Side-chain swaps in a minibinder against sand fly peptidyl-tRNA hydrolase

The binder covered a largely nonpolar surface of peptidyl-tRNA hydrolase from Phlebotomus papatasi, formed by one long helix, a shorter helix and neighboring strands. All structures and binding outcomes described here were computed, and none was measured in an assay.

Target sequence: MNKLVQCIFIRGDLLWPPGALVAQACHASSAVNYLDHNHPNTQSVFGNKNLITMEVFKVPTDSALESLSQTLIDLEVDHKLWTEQPENIKTCLCTKIYPETFVKVSEWLNISKIKAEKVV

Starting sequence of the 81-residue helical binder: METLEELLEELFKGHDPEIVYNKFQEYFEEEAKQENFEEKFEEDIEIIEKYADENEDLFPILLQILLLLGNLKIEFEFKKN

Here is the predicted structure of the unmutated complex.
């Protein structure tokens, strides 16, 4: 039974209001979904509210996001690393929508040598 | 028809999440049909952000609601092209 999953990693160290963090996750997810909008997995999200699972994590630093992004690049896991303006800081990383069996968060974290706290 | 603020209050009252999600989808789909959707999209984001600030325990569900809105915005943009 393969569910579709999208993973979101948010900076937990920014001391920003929760609404601002939600907006960062939305920006990153929208960016990746826009770029991949023709893919059947992404198309399945449009018009079907219960199709995918969002897994959301907090990570401790911008270096953690960059390390994770490099790990995902090396593993050919497509994602978007969101940079917020005007602050010009990296705030969030969102993967493409993948089948559950392709999502290896524990492995990605181990390779990146980072810890993340699951929020959702 | 309920306003966005009224729909958000229903989540706080602990209604069935599936029913509330369906109402959000219906609400945003009707907004997406209007000529001023781009303006409404930005207004809805601000309302949801403020609600998340006031209700930290609702962070996960409010994120999913914003993602519904964001996906409709993507559909809207690609229909224009």
């Amino acid at each position: 039974m393969n569910k579709l999953v999208q993973c979101i990693f948010i900076r937990g160290d920014l001391l920003w209001p929760p609404g601002a963090l939600v907006a960062q996750a939305c920006h990153a997810s929208s960016a990746v979904n826009y770029l991949d909008h023709n893919h059947p997995n992404t198309q399945s999200v449009f018009g079907n509210k219960n199709l995918i699972t969002m897994e959301v994590f907090k990570v401790p630093t911008d270096s953690a996001l960059e390390s994770l992004s490099q790990t995902l690049i090396d593993l050919e896991v497509d994602h978007k690393l969101w940079t917020e303006q005007p602050e010009n800081i990296k705030t969030c990383l969102c993967t493409k929508i993948y089948p559950e069996t392709f999502v290896k968060v524990s492995e990605w974290l181990n390779i990146s040598k980072i810890k993340a706290e699951k929020v959702v | 028809m309920e306003t966005l603020e009224e729909l958000l209050e229903e989540l706080f009252k602990g209604h069935d999440p599936e029913i509330v999600y369906n109402k959000f989808q219906e609400y945003f789909e009707e907004e997406a049909k209007q000529e001023n959707f781009e303006e409404k999209f930005e207004e809805d984001i601000e309302i949801i952000e403020k609600y998340a600030d006031e209700n930290e325990d609702l962070f996960p569900i409010l994120l999913q609601i914003l993602l519904l809105l964001g996906n409709l915005k993507i559909e809207f943009e690609f229909k224009k092209n």

Each candidate carried one swap in the binder and was compared with the parent sequence, meaning the best design up to that point.

1. Taken alone, L68R was predicted to bind about as tightly as the parent sequence. Leu68, on binder helix 4, had rested against target Lys49, whereas arginine found no lasting partner. Binder Asn71 picked up target Val45, which may have offset the loss. The swap was not retained.

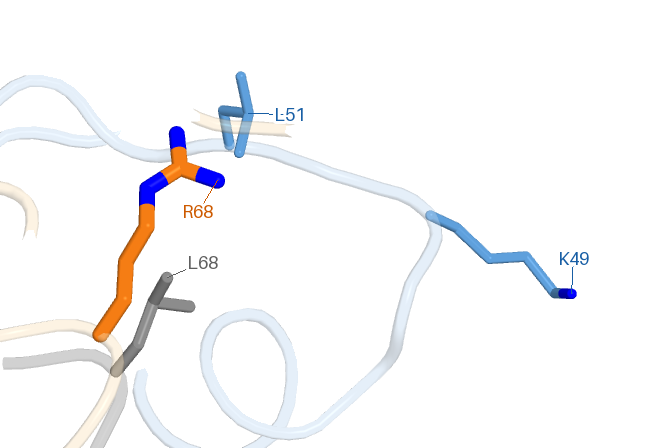
L68R near target Lys49 and Leu51, with the old side chain in gray, the new one in orange and target residues in blue. Throughout, dashed lines are the polar contacts of just the one model drawn; only those that persist from model to model count as bonds in the text.

2. Candidate I45F was computed to be a tighter binder. Ile45, on binder helix 3, had made no consistent contact, but phenylalanine reached target Ala23 and Cys26. Helix 4 also gained and lost contacts, so the ring's own contribution was uncertain. This candidate became the parent sequence.

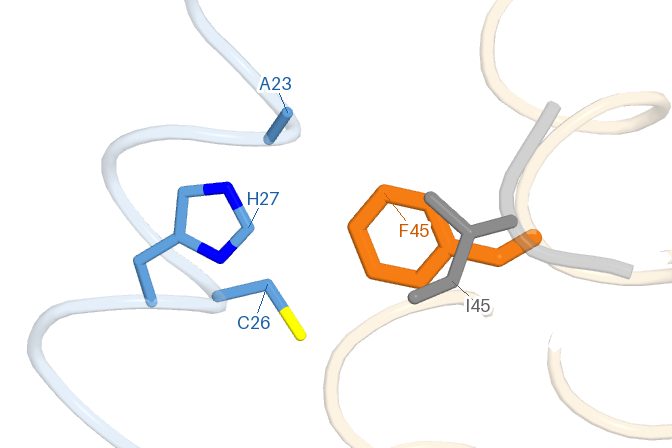
I45F beside target Ala23, Cys26 and His27.

3. The predicted effect of D53F on binding was strongly unfavorable. Asp53, on binder helix 3, had hydrogen-bonded to the backbone of target Gly19, and with phenylalanine the complex could not be modelled reliably. Exposed backbone amides at the start of a helix suit a small carboxylate, and a ring probably could not replace it. Asp53 stayed.

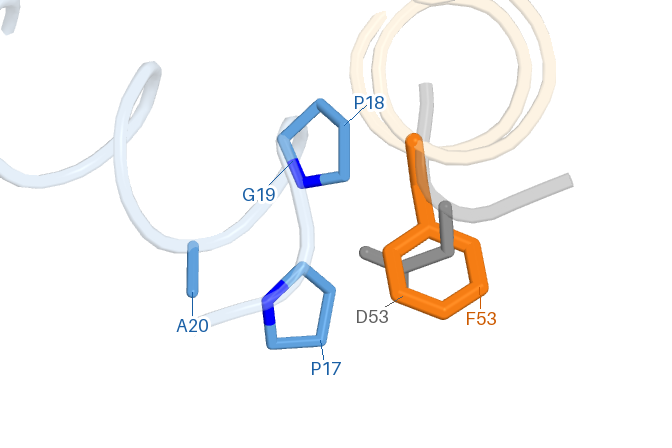
D53F with target Pro17, Pro18, Gly19 and Ala20.

4. As for Y21K, the binder was expected to bind better. Neither side chain, on binder helix 2, touched the target consistently, so any effect was presumably indirect. Elsewhere, binder Gln25 met target Lys49, and binder Ile74 regained target Tyr34. The swap was carried forward.

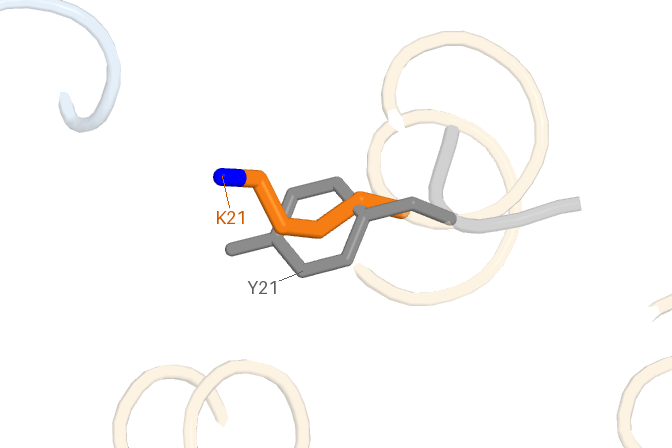
Y21K, with no target residue close enough to be drawn.

5. On its own, L63A was predicted to bind less tightly than the parent sequence. Leu63, on binder helix 4, had spanned target Val22, Ala25 and Val56, while alanine reached only Val22. The methyl group probably left this hydrophobic pocket underfilled, and leucine was kept.

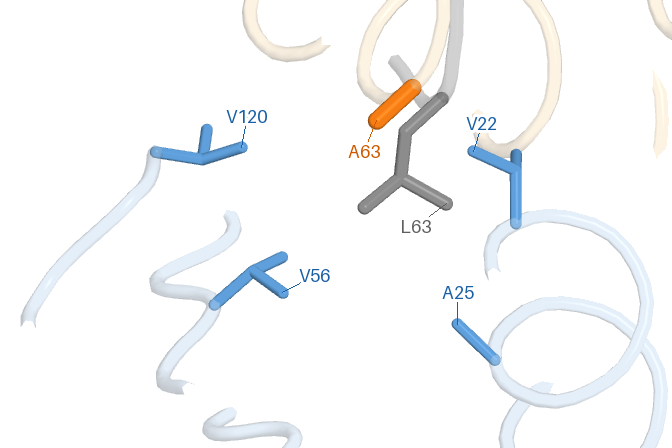
L63A among target Val22, Ala25, Val56 and Val120.

6. Candidate E56Y came out as a looser binder in the prediction. Both side chains, near the start of binder helix 4, lay against target Pro18, but binder Phe59 lost target Ile10. The ring found no additional partner and may have disturbed nearby packing. It was discarded.

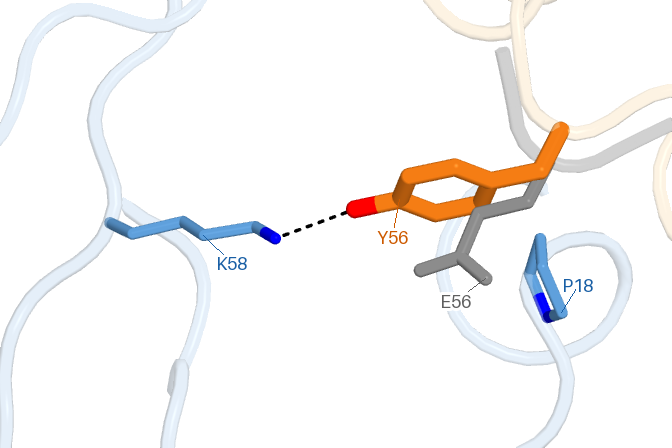
E56Y near target Pro18 and Lys58.

7. The computed effect of F45T on binding was roughly neutral. Threonine gave up the ring's contacts with target Ala23 and Cys26, and binder Phe59 lost target Ile10. The ring's packing therefore seemed dispensable, and the contacts did not explain why isoleucine had fared worse. Phe45 remained.

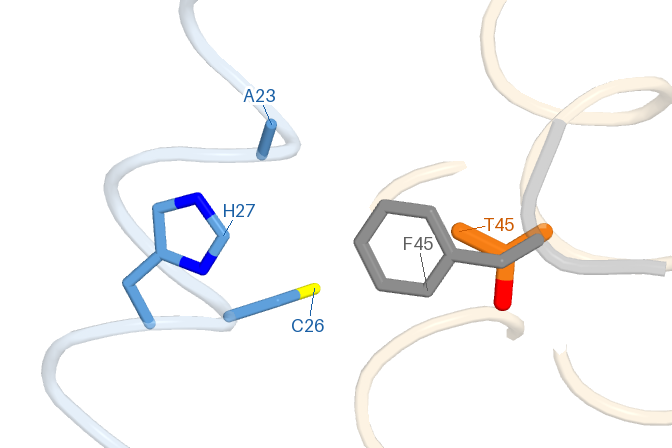
F45T beside target Ala23, Cys26 and His27.

8. With L67V, the binder ended up with better predicted binding. Leu67, midway along binder helix 4, had touched target Ile8, Cys26 and Met54, while valine touched Ser29 and Met54. Binder Phe59 gained target Lys58 and binder Gln64 gained target Met54, although binder Glu75 lost its salt bridge to target Lys49. The shorter side chain may have let the helix settle more comfortably. The swap joined the parent sequence.

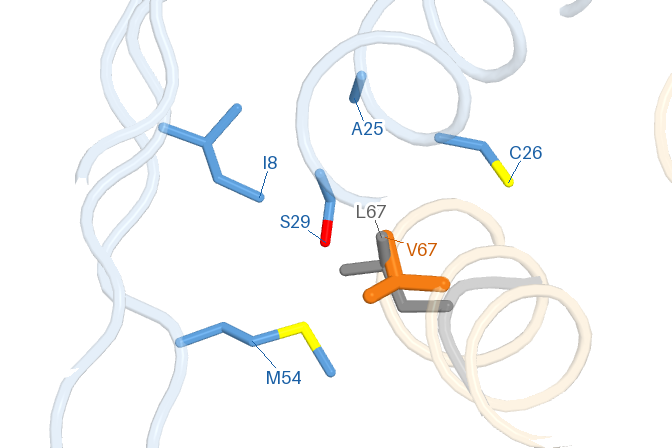
L67V among target Ile8, Ala25, Cys26, Ser29 and Met54.

9. By itself, D53E was predicted to bind far less tightly. Glutamate lay against target Pro17 and no longer hydrogen-bonded to the Gly19 backbone, and several helix 4 contacts changed. Since the charge was preserved, the bond appeared to depend on aspartate's exact reach. The candidate was dropped.

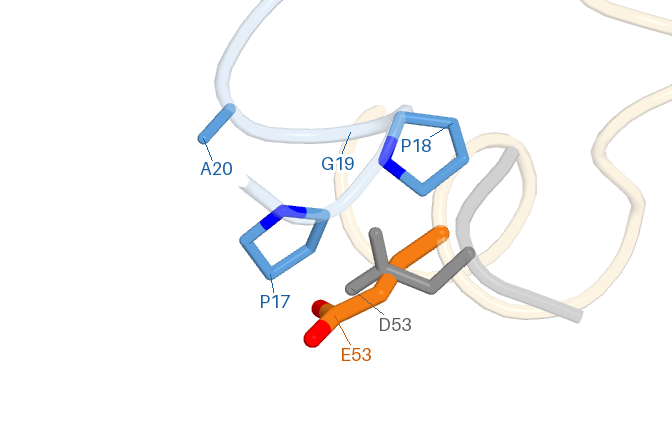
D53E with target Pro17, Pro18, Gly19 and Ala20.

10. Candidate F59L was modelled as a much looser binder. Phe59, on binder helix 4, had contacted target Ile10, Pro18, Leu21, Val22 and Lys58, of which leucine kept only Pro18 and Val22. This broad pocket apparently needed more nonpolar surface than leucine offered, and the ring was retained.

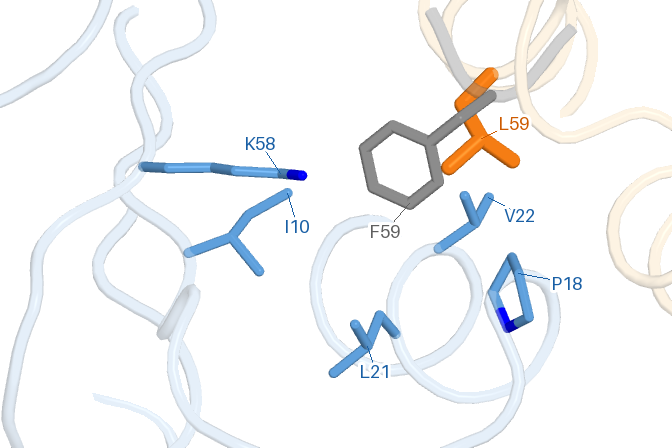
F59L among target Ile10, Pro18, Leu21, Val22 and Lys58.

11. The expected effect of E49W on binding was highly unfavorable. Glu49, on binder helix 3, had lain across target Gly19 and Ala23. Tryptophan touched only Gly19, and binder Phe59 lost target Lys58. The rigid indole may have been too bulky for so close an approach between helices. Glu49 stayed.

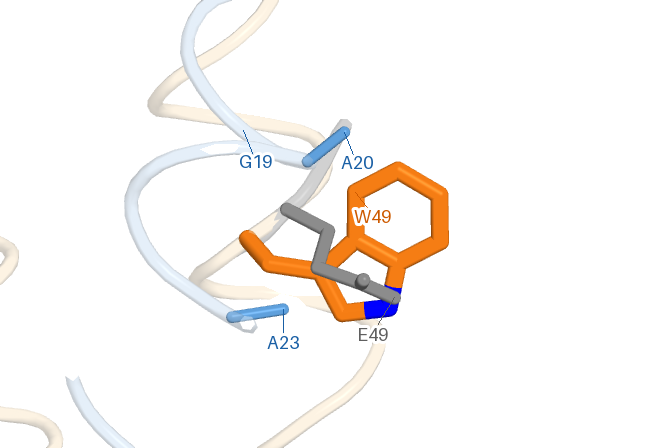
E49W facing target Gly19, Ala20 and Ala23.

12. As for P60G, predicted binding worsened. Pro60, early in binder helix 4, had only grazed target Val119 and Val120, and glycine grazed just Val119. Binder Glu49 also lost target Ala23, and binder Gln64 lost target Val120. With so little direct contact, added backbone flexibility was a plausible cause. Proline was kept.

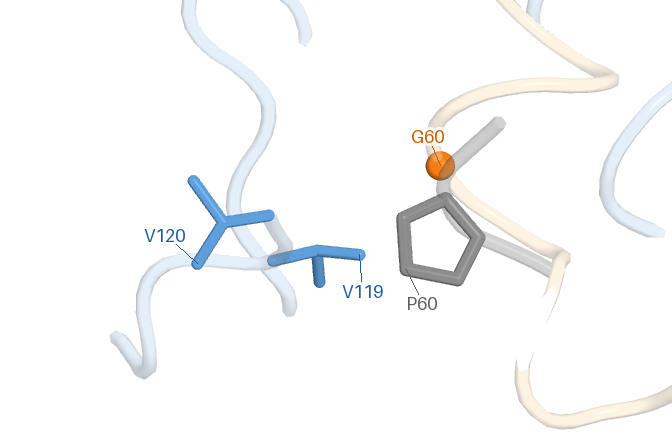
P60G near target Val119 and Val120.

13. Taken alone, L66V was expected to bind about as tightly as the parent sequence. Both side chains, on binder helix 4, met target Val22 and Cys26, with gains and losses elsewhere. This site seemed to tolerate a smaller aliphatic group, but the swap was not adopted.

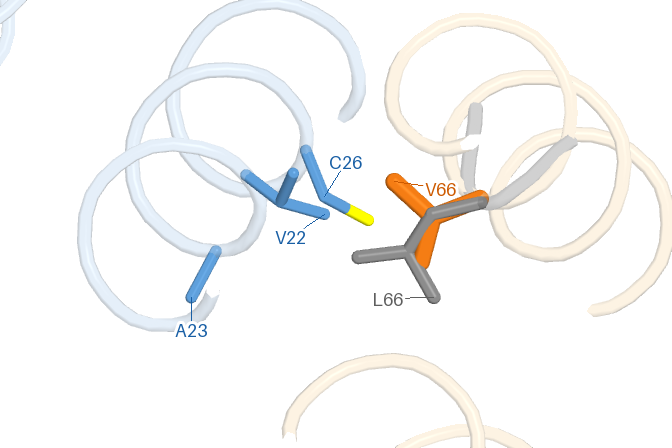
L66V beside target Val22, Ala23 and Cys26.

14. Candidate L63I was computed to bind more loosely. Isoleucine kept leucine's partners, target Val22, Ala25 and Val56, while target Val120 traded binder Gln64 for Pro60. These contacts did not account for the decline, though branching close to the backbone may have fitted the pocket or helix less well. Leu63 remained.

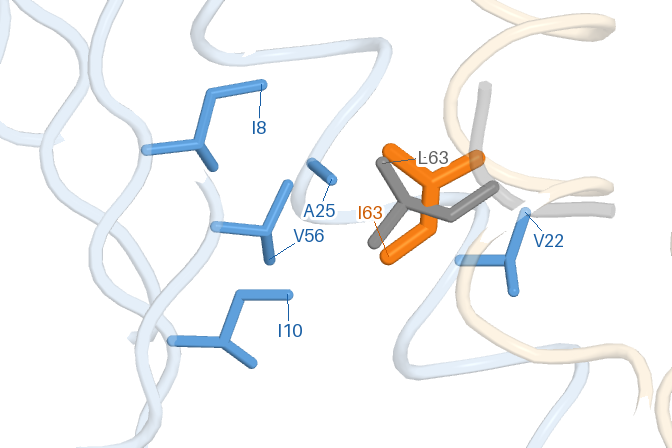
L63I among target Ile8, Ile10, Val22, Ala25 and Val56.

15. The modelled effect of F78Y on binding was sharply unfavorable. Near the end of binder helix 4, tyrosine kept phenylalanine's contacts with target Tyr34 and His37 and added a hydrogen bond to the Tyr34 backbone. Distant contacts rearranged, with binder Glu49 losing target Ala23 and binder Phe59 losing target Lys58. Accommodating the hydroxyl may have shifted the whole binder. The swap was rejected.

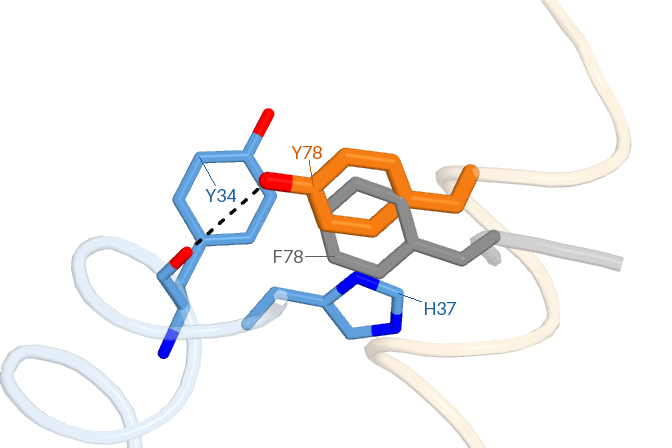
F78Y against target Tyr34 and His37.

16. With N71M, predicted binding improved. Asn71, on binder helix 4, had hydrogen-bonded to target Asn33 and touched Phe46. Methionine gave up that bond and nestled against target Val45 and Phe46, while binder Leu72 and Glu75 engaged target Lys49, the latter through a salt bridge. A flexible nonpolar chain probably suited this patch better than an amide. This candidate became the parent sequence.

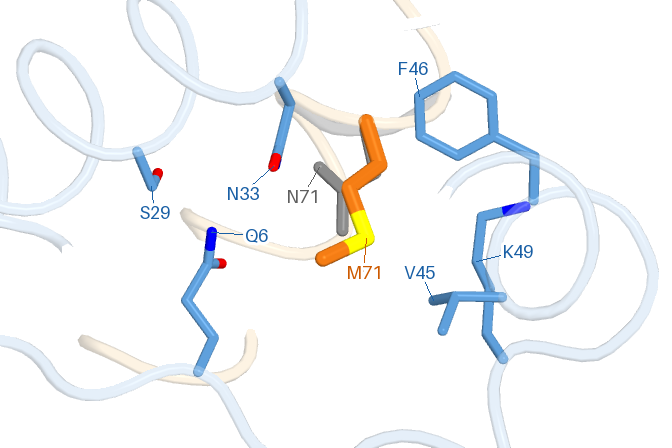
N71M among target Gln6, Ser29, Asn33, Val45, Phe46 and Lys49.

17. On its own, E75R was predicted to bind about as tightly as the parent sequence. Arginine, late in binder helix 4, still touched target Phe46 but replaced the Lys49 salt bridge with a hydrogen bond to the Phe46 backbone. Binder Leu68 and Leu72 lost target Lys49, and binder Val67 gained target Ala25. These changes apparently balanced, and Glu75 was kept.

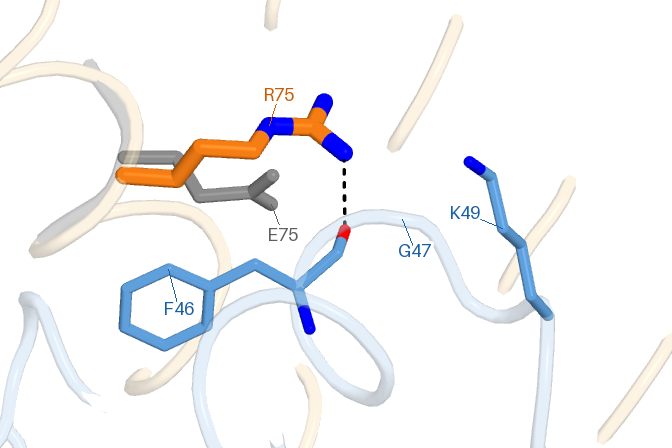
E75R near target Phe46, Gly47 and Lys49.

The best design overall carried Y21K/I45F/L67V/N71M. It was predicted to bind far better than the starting design, and its interface was modelled with confidence.

Final sequence: METLEELLEELFKGHDPEIVKNKFQEYFEEEAKQENFEEKFEEDFEIIEKYADENEDLFPILLQILVLLGMLKIEFEFKKN

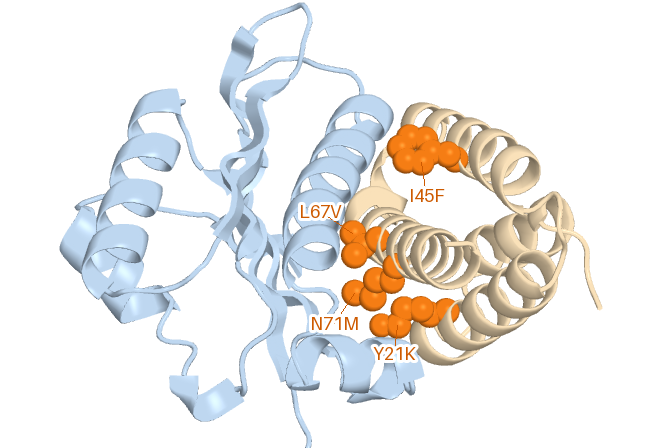
The final complex, with the target in pale blue, the binder in pale orange and the side chains that differ from the start as orange spheres.

The predictions favored a binder that laid closely fitted nonpolar side chains along the target's long helix. On binder helix 4, this meant phenylalanine at 59 against target Pro18, Leu21 and Val22, leucine at 63 against target Ala25 and Val56, and the smaller valine at 67 against target Ser29 and Met54. Methionine at 71 suited target Val45 and Phe46, and phenylalanine at 78 suited target Tyr34 and His37. The key polar contact appeared to be binder Asp53 on the target Gly19 backbone, flanked by binder Glu49 and Glu56. Away from direct contact, lysine was preferred to tyrosine at binder position 21.

Binder positions 45, 66, 68 and 75 each accepted an alternative with little predicted change. The predictions disfavored replacing Asp53 even with glutamate, shrinking Phe59, changing the size or branching of Leu63, placing large aromatics at 49 or 56, putting glycine at 60, and adding a hydroxyl to Phe78.